The target is a putative response regulator from Streptomyces.

Target sequence: MEATSTGKSRNPVPDPSVTVSVHGPDPLARAGVVRHLDQQPSVELTHRTGTVAVMLAERLDARAGAELRHLVRGGRQRVVLVAGELREAELLTVMEYGVRAVLWQHRTTPRRLLRAVHRAARAERGEPCGVDRRLTDLFPR

Starting nanobody, numbered sequentially along the chain: QVQLVESGGALVQPGGSLRLSCAASGFPVSILEMRWYRQAPGKEREWVAGMEPADDGTSYEDSVKGRFTISRDDARNTVYLQMNSLKPEDTAVYYCNVRLDRNYWGQGTQVTVSS

The two are predicted to dock like this:
């Protein structure tokens, strides 16, 4: 099937799409997000390093934090965190690793997730957000 | 420690404009949903406007749509509420809000629209 024989002109799909990888300890949660994102013409899912990593974590415990640290190593991915909850102490971890947005599992819709993914993709190329920011500038004494 | 400090409240005439500011500490305003609420005397606190971490994700209570605009300045770590075409029913204490495991509030700033 050649591109000229498709109905793509009637259903424009912007090209290129944002490449997205999906992570987190709960395989059912990942599968749900993957299914929704796979339906989006503006998203290309990958099992490799994408432009944006979506990290799912009901709690940002030590295991989830280690995975988040791994995802941001090398500065190649911008992270959107979808969390069940986030305590103030765990917010420090989010800031340290330069997470671009935090969405709440109970409020997240495909539309909200898609917008956060595209926003993260538009951020300054190549540099993690939190690398240039001193933590003391964000915490009053 | 998460802190929010509102400012910019004033006495204005109907039809006037006012911009409120919410200076945030303890987190970047760009990474969490930020909200404005208001509370008139004797009434419950009500949601007014919200801004998702994505710029496109603004939302408004019906009575303020088209008159109020939420925005943010990441460099100043500040969220704004631009209020135009103010009406007496907009009179309230305005609060900035962020939700983590609980709601965090500022002290509020008083807006009075008097005829």
């Amino acid at each position: 099937m050649e591109a000229t024989s498709t109905g793509k002109s009637r259903n424009p799909v912007p090209d290129p799409s944002v490449t997205v990888s999906v992570h987190g300890p709960d395989p059912l949660a990942r599968a749900g997000v993957v299914r929704h994102l796979d339906q989006q013409p503006s998203v290309e899912l990958t099992h490799r390093t994408g432009t944006v990593a979506v990290m799912l974590a009901e709690r940002l415990d030590a295991r989830a934090g280690a995975e988040l640290r791994h995802l941001v190593r090398g500065g190649r991915q911008r992270v959107v965190l979808v969390a069940g909850e986030l305590r103030e102490a765990e917010l420090l971890t989010v800031m340290e690793y330069g997470v671009r947005a935090v969405l709440w599992q109970h409020r997240t819709t495909p539309r909200r997730l898609l917008r956060a993914v595209h926003r993260a993709a538009r951020a300054e190329r190549g540099e993690p957000c939190g690398v240039d920011r001193r933590l003391t500038d964000l915490f009053p004494r | 420690q998460v802190q929010l400090v509102e400012s910019g409240g004033a006495l204005v005439q109907p039809g006037g404009s006012l911009r409120l500011s919410c200076a945030a500490s303890g987190f970047p305003v760009s990474i969490l949903e930020m909200r404005w609420y208001r509370q008139a005397p004797g009434k419950e606190r009500e949601w007014v406007a919200g801004m998702e971490p994505a710029d496109d994700g603004t939302s408004y209570e019906d009575s303020v749509k088209g008159r109020f605009t939420i925005s943010r300045d990441d460099a100043r770590n500040t969220v704004y509420l631009q209020m135009n075409s103010l009406k007496p029913e907009d009179t309230a204490v305005y609060y900035c809000n962020v939700r983590l495991d609980r709601n965090y509030w500022g002290q509020g700033t008083q807006v009075t629209v008097s005829s």

All structures and binding effects here are computational predictions, not experimental measurements.

Trial 1 is D101Y in CDR3, where Asp101 rests against the target's Arg87 and shares a backbone hydrogen bond with its Leu86. It seems that this swap makes little difference to predicted binding, so the starting design stays. Tyr101 keeps that bond and lies along the target's Glu85, Leu86 and Arg87, while the binder's Val2 loses a hydrogen bond to target Glu88. The gain and loss may cancel.

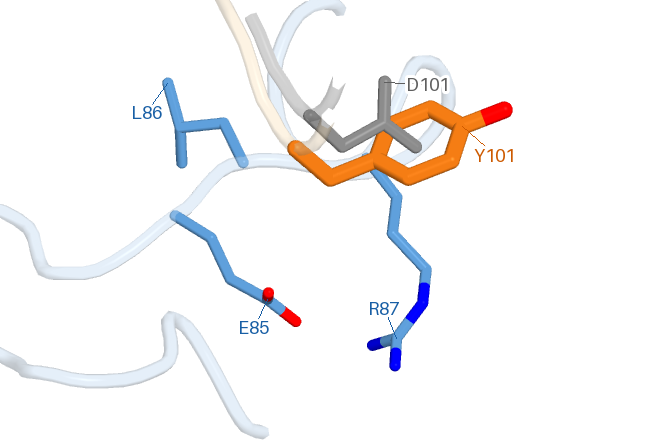
D101Y beside target Glu85, Leu86 and Arg87, with the old side chain gray, the new one orange and target residues blue. In every panel, a dashed line is a polar contact in that particular model; the text follows the consensus of the predictions, so the two can differ.

For trial 2, consider L32F+D101M, which replaces Asp101 along with a CDR1 leucine nestled against the target's Leu91, Val102 and Trp104. Predicted affinity drops sharply relative to the starting design. No reliable binding arrangement emerges. Phenylalanine may be too bulky for that hydrophobic spot, but the two swaps cannot be separated.

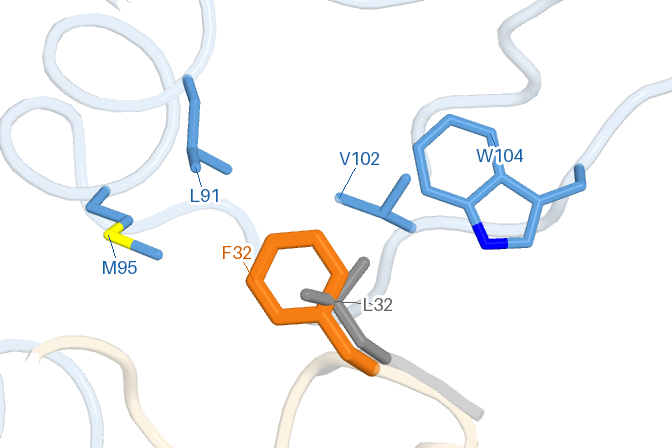
L32F with target Leu91, Met95, Val102 and Trp104.

Trial 3 is D56G+L100I. Asp56 in CDR2 makes a backbone hydrogen bond with the target's Arg115, and Leu100 in CDR3 sits against its Leu86, Leu91 and Trp104. In this variant, modelled recognition is poorer than in the starting design. Gly56 only grazes target Arg119, and Ile100 trades its hydrophobic partners for Glu88. Either loss could be responsible.

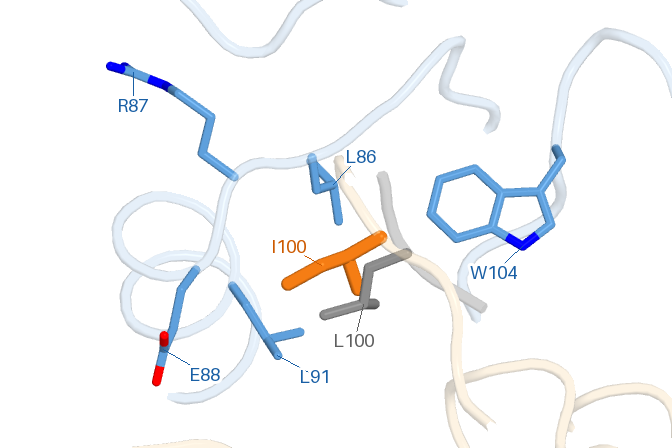
L100I with target Leu86, Glu88, Leu91 and Trp104.

Trial 4, P28L+P53E, replaces two prolines: Pro28 in CDR1 touches the target's Met95, and Pro53 in CDR2 touches its Ala101 and Leu103. The pair is expected to leave the binder less able to bind. Leu28 reaches target Met95 and Arg134, while Glu53 contacts Val102 and Leu103 and makes a backbone hydrogen bond with Arg119. These contacts don't explain the decline, though losing proline's rigidity might.

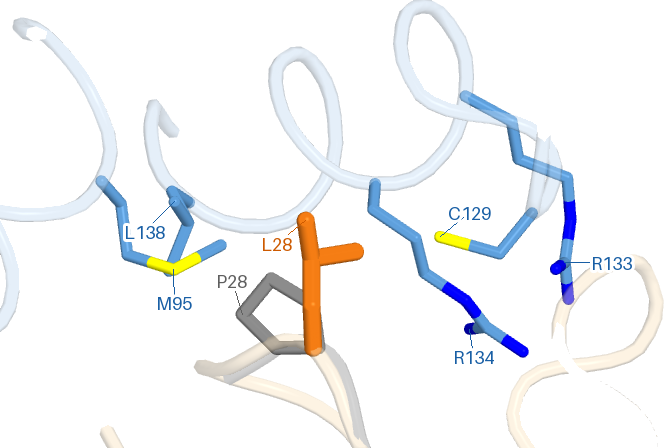
P28L with target Met95, Arg134 and Leu138.

Trial 5 is F27Y, at a CDR1 phenylalanine that leans on the target's Leu91. For predicted binding, it is strongly detrimental. The variant cannot be placed on the target with any certainty. Since the only addition is a hydroxyl, the site may have no room or hydrogen-bond partner for one.

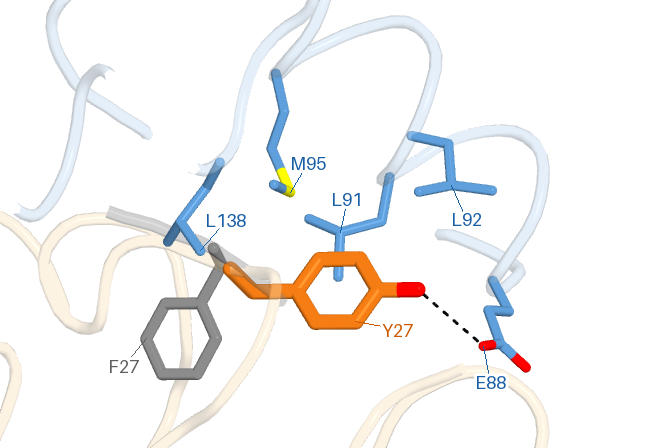
F27Y with target Glu88, Leu91, Leu92 and Met95.

Trial 6 tries I31Y in CDR1, where Ile31 contacts the target's Arg100 and pairs backbone to backbone with its Val102. In the model, this swap appears highly unfavorable to binding. Tyr31 touches target Val94, Met95 and Val99 and hydrogen-bonds to the Val99 backbone, but the Val102 pairing disappears, as does binder Pro53's contact with target Ala101. The large ring probably pushes the loop away from that strand.

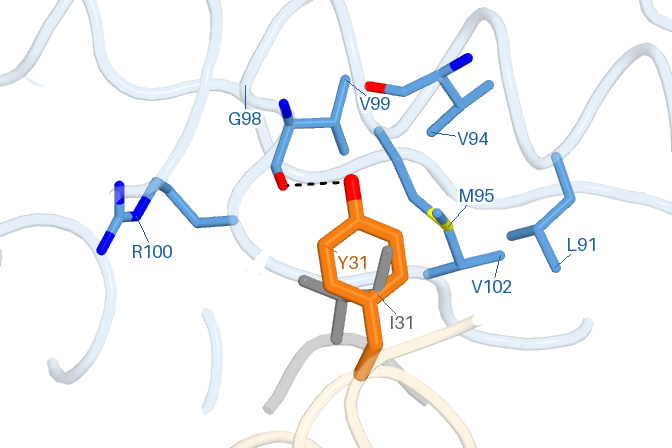
I31Y with target Val94, Met95, Val99 and Val102.

In trial 7, consider G26F+L100F. Gly26 in CDR1 just brushes the target's Leu91, Met95, Leu138 and Phe139, while Leu100 sits against its Leu86, Leu91 and Trp104. Computed affinity falls far below that of the starting design. The model settles on no dependable complex. Either new ring could crowd the interface.

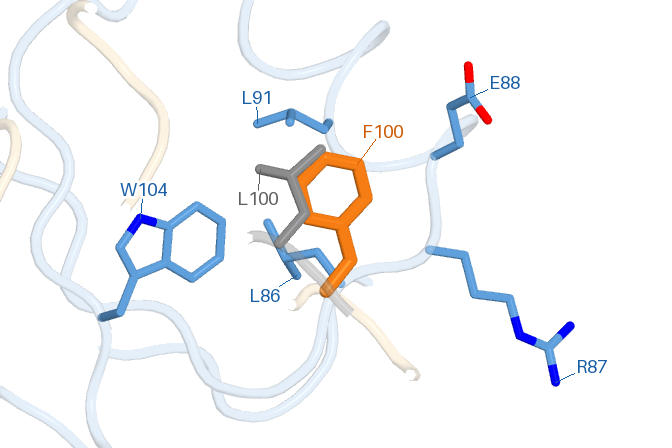
L100F with target Leu86, Leu91 and Trp104.

Trial 8 is I31L, again replacing the isoleucine that touches the target's Arg100 and pairs with its Val102. Predicted recognition improves over the starting design, making this the best design so far. Leu31 preserves the backbone pairing and fits against target Val94, Val99, Ala101 and Val102, although the binder's Phe27 eases off target Leu91. Branching one carbon farther out than isoleucine, leucine seems to reach this hydrophobic patch without tyrosine's disruptive bulk.

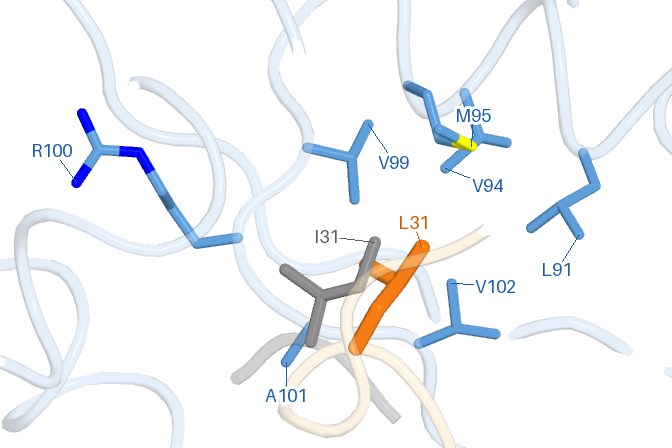
I31L with target Val94, Val99, Ala101 and Val102.

Trial 9 puts F27M into the I31L design, where Phe27 only skims the target's Leu91, Met95 and Leu138. The variant is predicted to be much less able to bind. It yields no trustworthy placement, which such light contacts don't explain. With tyrosine also faring badly, phenylalanine's exact shape may matter, perhaps in supporting CDR1 itself.

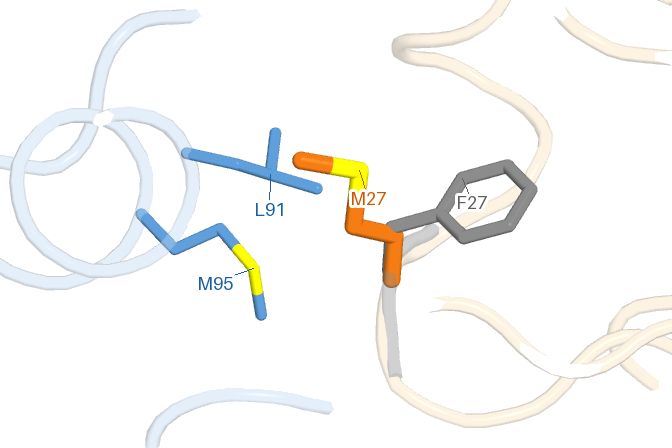
F27M, laid onto the earlier design's pose, with target Leu91 and Met95.

Trial 10 is S30Q, at a CDR1 serine that hardly reaches the target's Arg100. For computed binding, it is roughly neutral and is not kept. Gln30 picks up target Cys129, while the binder's Pro28 lets go of target Leu135. This looks like an even exchange at the edge of the interface.

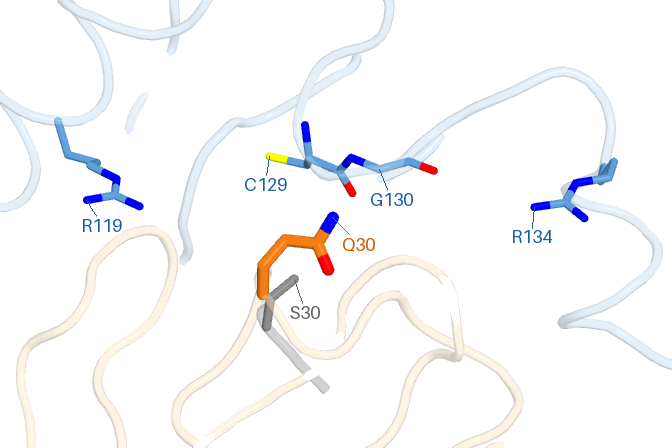
S30Q with target Arg119, Cys129, Gly130 and Arg134.

Trial 11 is G26M, at the glycine lying lightly against the target's Leu91 and Met95. Placed in the best design so far, it seems very unfavorable to predicted binding. The binder shifts, bringing its Met26 and Phe27 against target Glu88 and Leu92, while its Leu31 loses target Val94, Val99 and Ala101. A large side chain here apparently gains contacts by pulling Leu31 from its patch.

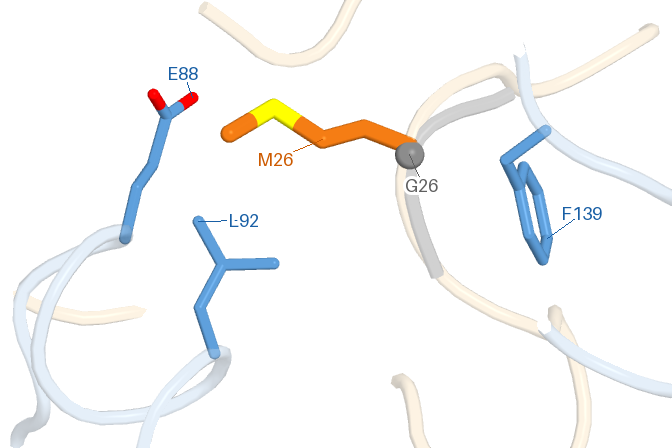
G26M with target Glu88, Leu92 and Phe139.

For trial 12, consider S30K+G57A. Ser30 grazes the target's Arg100, and Gly57 in CDR2 has no lasting target contact. Predicted affinity is neither clearly raised nor lowered, so the I31L design stands. Lys30 and Ala57 merely brush target Arg100 and Arg115, respectively, and binder Pro28 again loses target Leu135. Both positions are probably too peripheral to matter much.

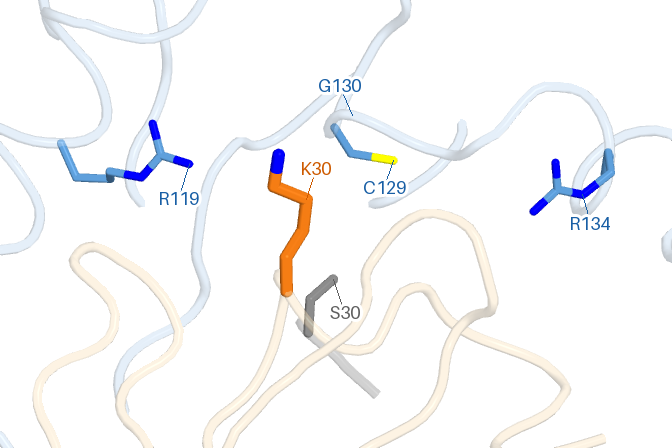
S30K with target Arg119, Cys129, Gly130 and Arg134.

Trial 13 is E33R, reversing the charge of a CDR1 glutamate that forms a salt bridge with the target's Arg107. Modelled recognition is far poorer than in the best design so far. Arg33 finds no stable partner, the binder moves, and its Pro53 comes off target Leu103. Repulsion from the target's arginines is a likely cause.

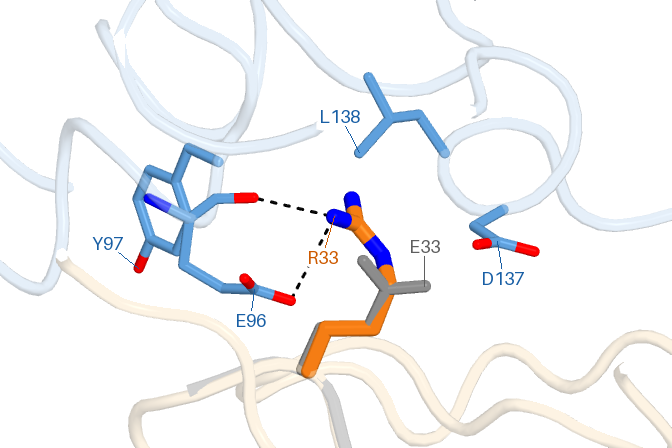
E33R, with the old binder laid onto the new pose, shown with target Glu96, Tyr97, Asp137 and Leu138.

Trial 14 is P28L+D101K. Pro28 now rests on the target's Met95, Leu135 and Leu138, and Asp101 contacts its Leu86 and Arg87, with a backbone bond to Leu86. The variant is expected to bind less well than the best design so far. It docks differently, with Leu28 on target Leu60 and Asp61, and Lys101 on Leu92. Losing the proline or putting a positive charge near target Arg87 could each unsettle the original arrangement.

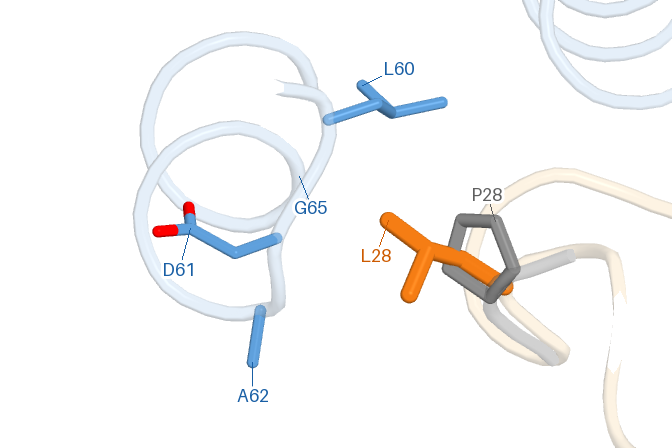
P28L, with the old binder laid onto the new pose, shown with target Leu60, Asp61, Ala62 and Gly65.

Trial 15 is R99Y+D101Y in CDR3, where Arg99 scarcely meets the target's Trp104 and Asp101 lies against its Leu86 and Arg87. For predicted binding, the pair is beneficial, and it joins I31L in the best design so far. Tyr99 settles against target Trp104 and His106, and Tyr101 covers Glu85, Leu86 and Arg87. Binder Leu100 takes over the backbone bond to target Leu86, and Phe27 regains target Leu91. D101Y was neutral in the starting design, which hints that an aromatic ring at 99 helps, but R99Y is never tested alone.

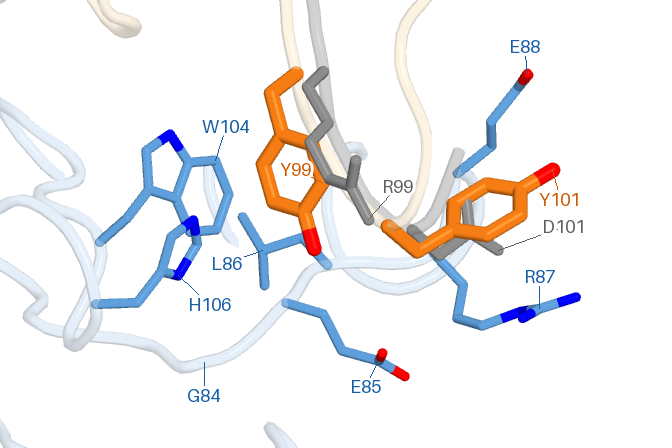
R99Y+D101Y with target Glu85, Leu86, Arg87, Trp104 and His106.

Trial 16 tries Y101K, replacing the tyrosine spread along the target's Glu85, Leu86 and Arg87. This swap seems strongly unfavorable to computed binding relative to the best design so far. Lys101 touches only target Arg87, and binder Leu100 loses its backbone bond to target Leu86. Since aspartate and tyrosine both suit this position, the trouble may be positive charge beside Arg87 more than the missing ring.

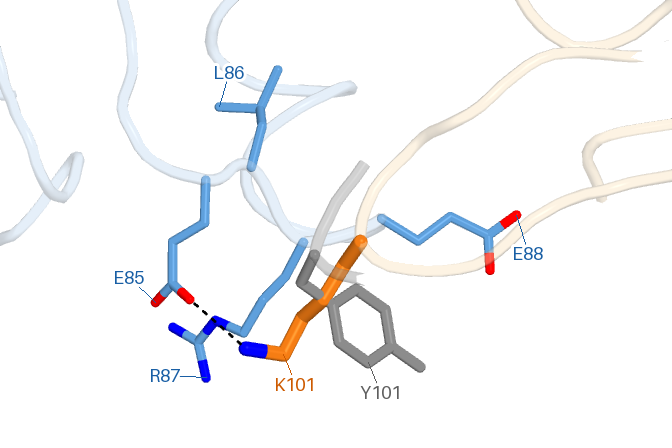
Y101K with target Glu85, Leu86, Arg87 and Glu88.

In trial 17, consider R35Y, at the end of CDR1, where Arg35 sits close to the like-charged Arg107 of the target. Predicted affinity rises, and the swap is carried forward. Tyr35 hydrogen-bonds to target Arg107, plausibly turning a repulsion into an attraction. Elsewhere, the binder's Glu33 and Asp55 lose salt bridges to target Arg107 and Arg115, respectively. Meanwhile, target Arg119 gains a salt bridge with the binder's framework Asp74 and a backbone hydrogen bond with its Pro53.

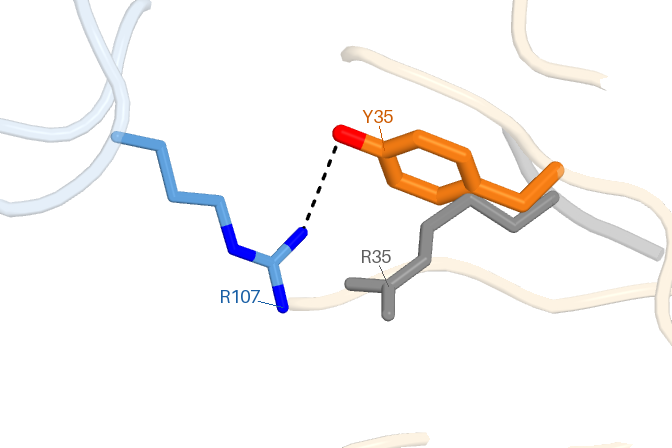
R35Y with target Arg107.

Trial 18 is P28V+E33R. Pro28 touches the target's Met95, and Glu33 now only skirts its Val102, Leu103, Trp104, Arg107 and Arg112. Predicted recognition is much poorer than in the best design so far. No convincing complex emerges. E33R alone was very damaging earlier, so positive charge near the target's arginines may be explanation enough, and the effect of P28V stays unknown.

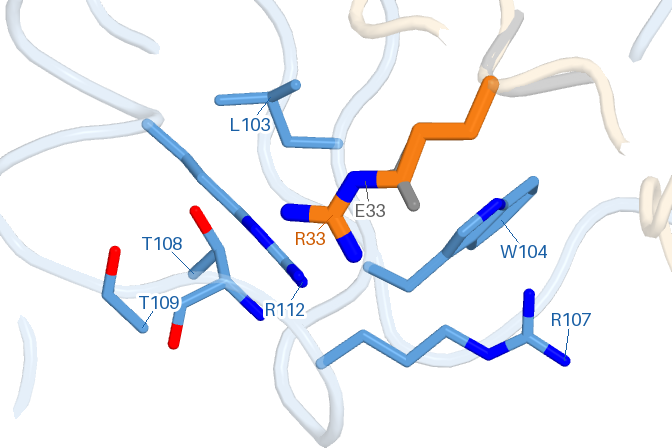
E33R, laid onto the earlier design's pose, with target Leu103, Trp104, Arg107 and Arg112.

The overall best is the trial 17 design, carrying I31L+R35Y+R99Y+D101Y. It is predicted to bind far better than the starting nanobody, and its interface is modelled with confidence.

Final sequence: QVQLVESGGALVQPGGSLRLSCAASGFPVSLLEMYWYRQAPGKEREWVAGMEPADDGTSYEDSVKGRFTISRDDARNTVYLQMNSLKPEDTAVYYCNVYLYRNYWGQGTQVTVSS

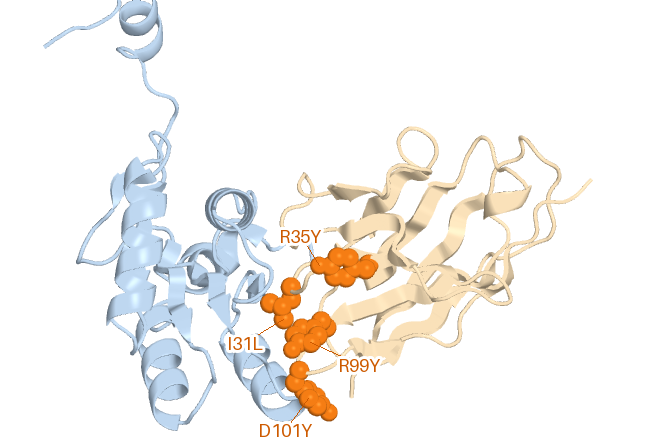
The whole final complex, with the target pale blue, the binder pale orange and side chains that differ from the start as orange spheres.

The predictions favor a closely fitted hydrophobic center. Leucine at binder position 31 fills the target's Val94, Val99, Ala101 and Val102 patch while keeping the backbone pairing with Val102. Around it, the binder's Phe27, Pro28, Leu32 and Leu100 cover target Leu91, Met95 and Trp104. In CDR3, tyrosines at 99 and 101 are favored together, one against target Trp104 and His106, the other along Glu85 to Arg87.

Toward the target's arginines, the predictions favor neutral or acidic side chains: binder Tyr35 for Arg107, Glu52 for Arg112 and Arg115, and Asp74 for Arg119. They disfavor positive charge at binder positions 33 and 101, a large side chain at 26, tyrosine at 31, and either replacement tried for Phe27. Keeping Pro28, Leu32, Pro53 and Leu100 looks prudent, although each was changed only alongside another swap. Positions 30 and 57 appear tolerant, with no predicted gain from the residues tried.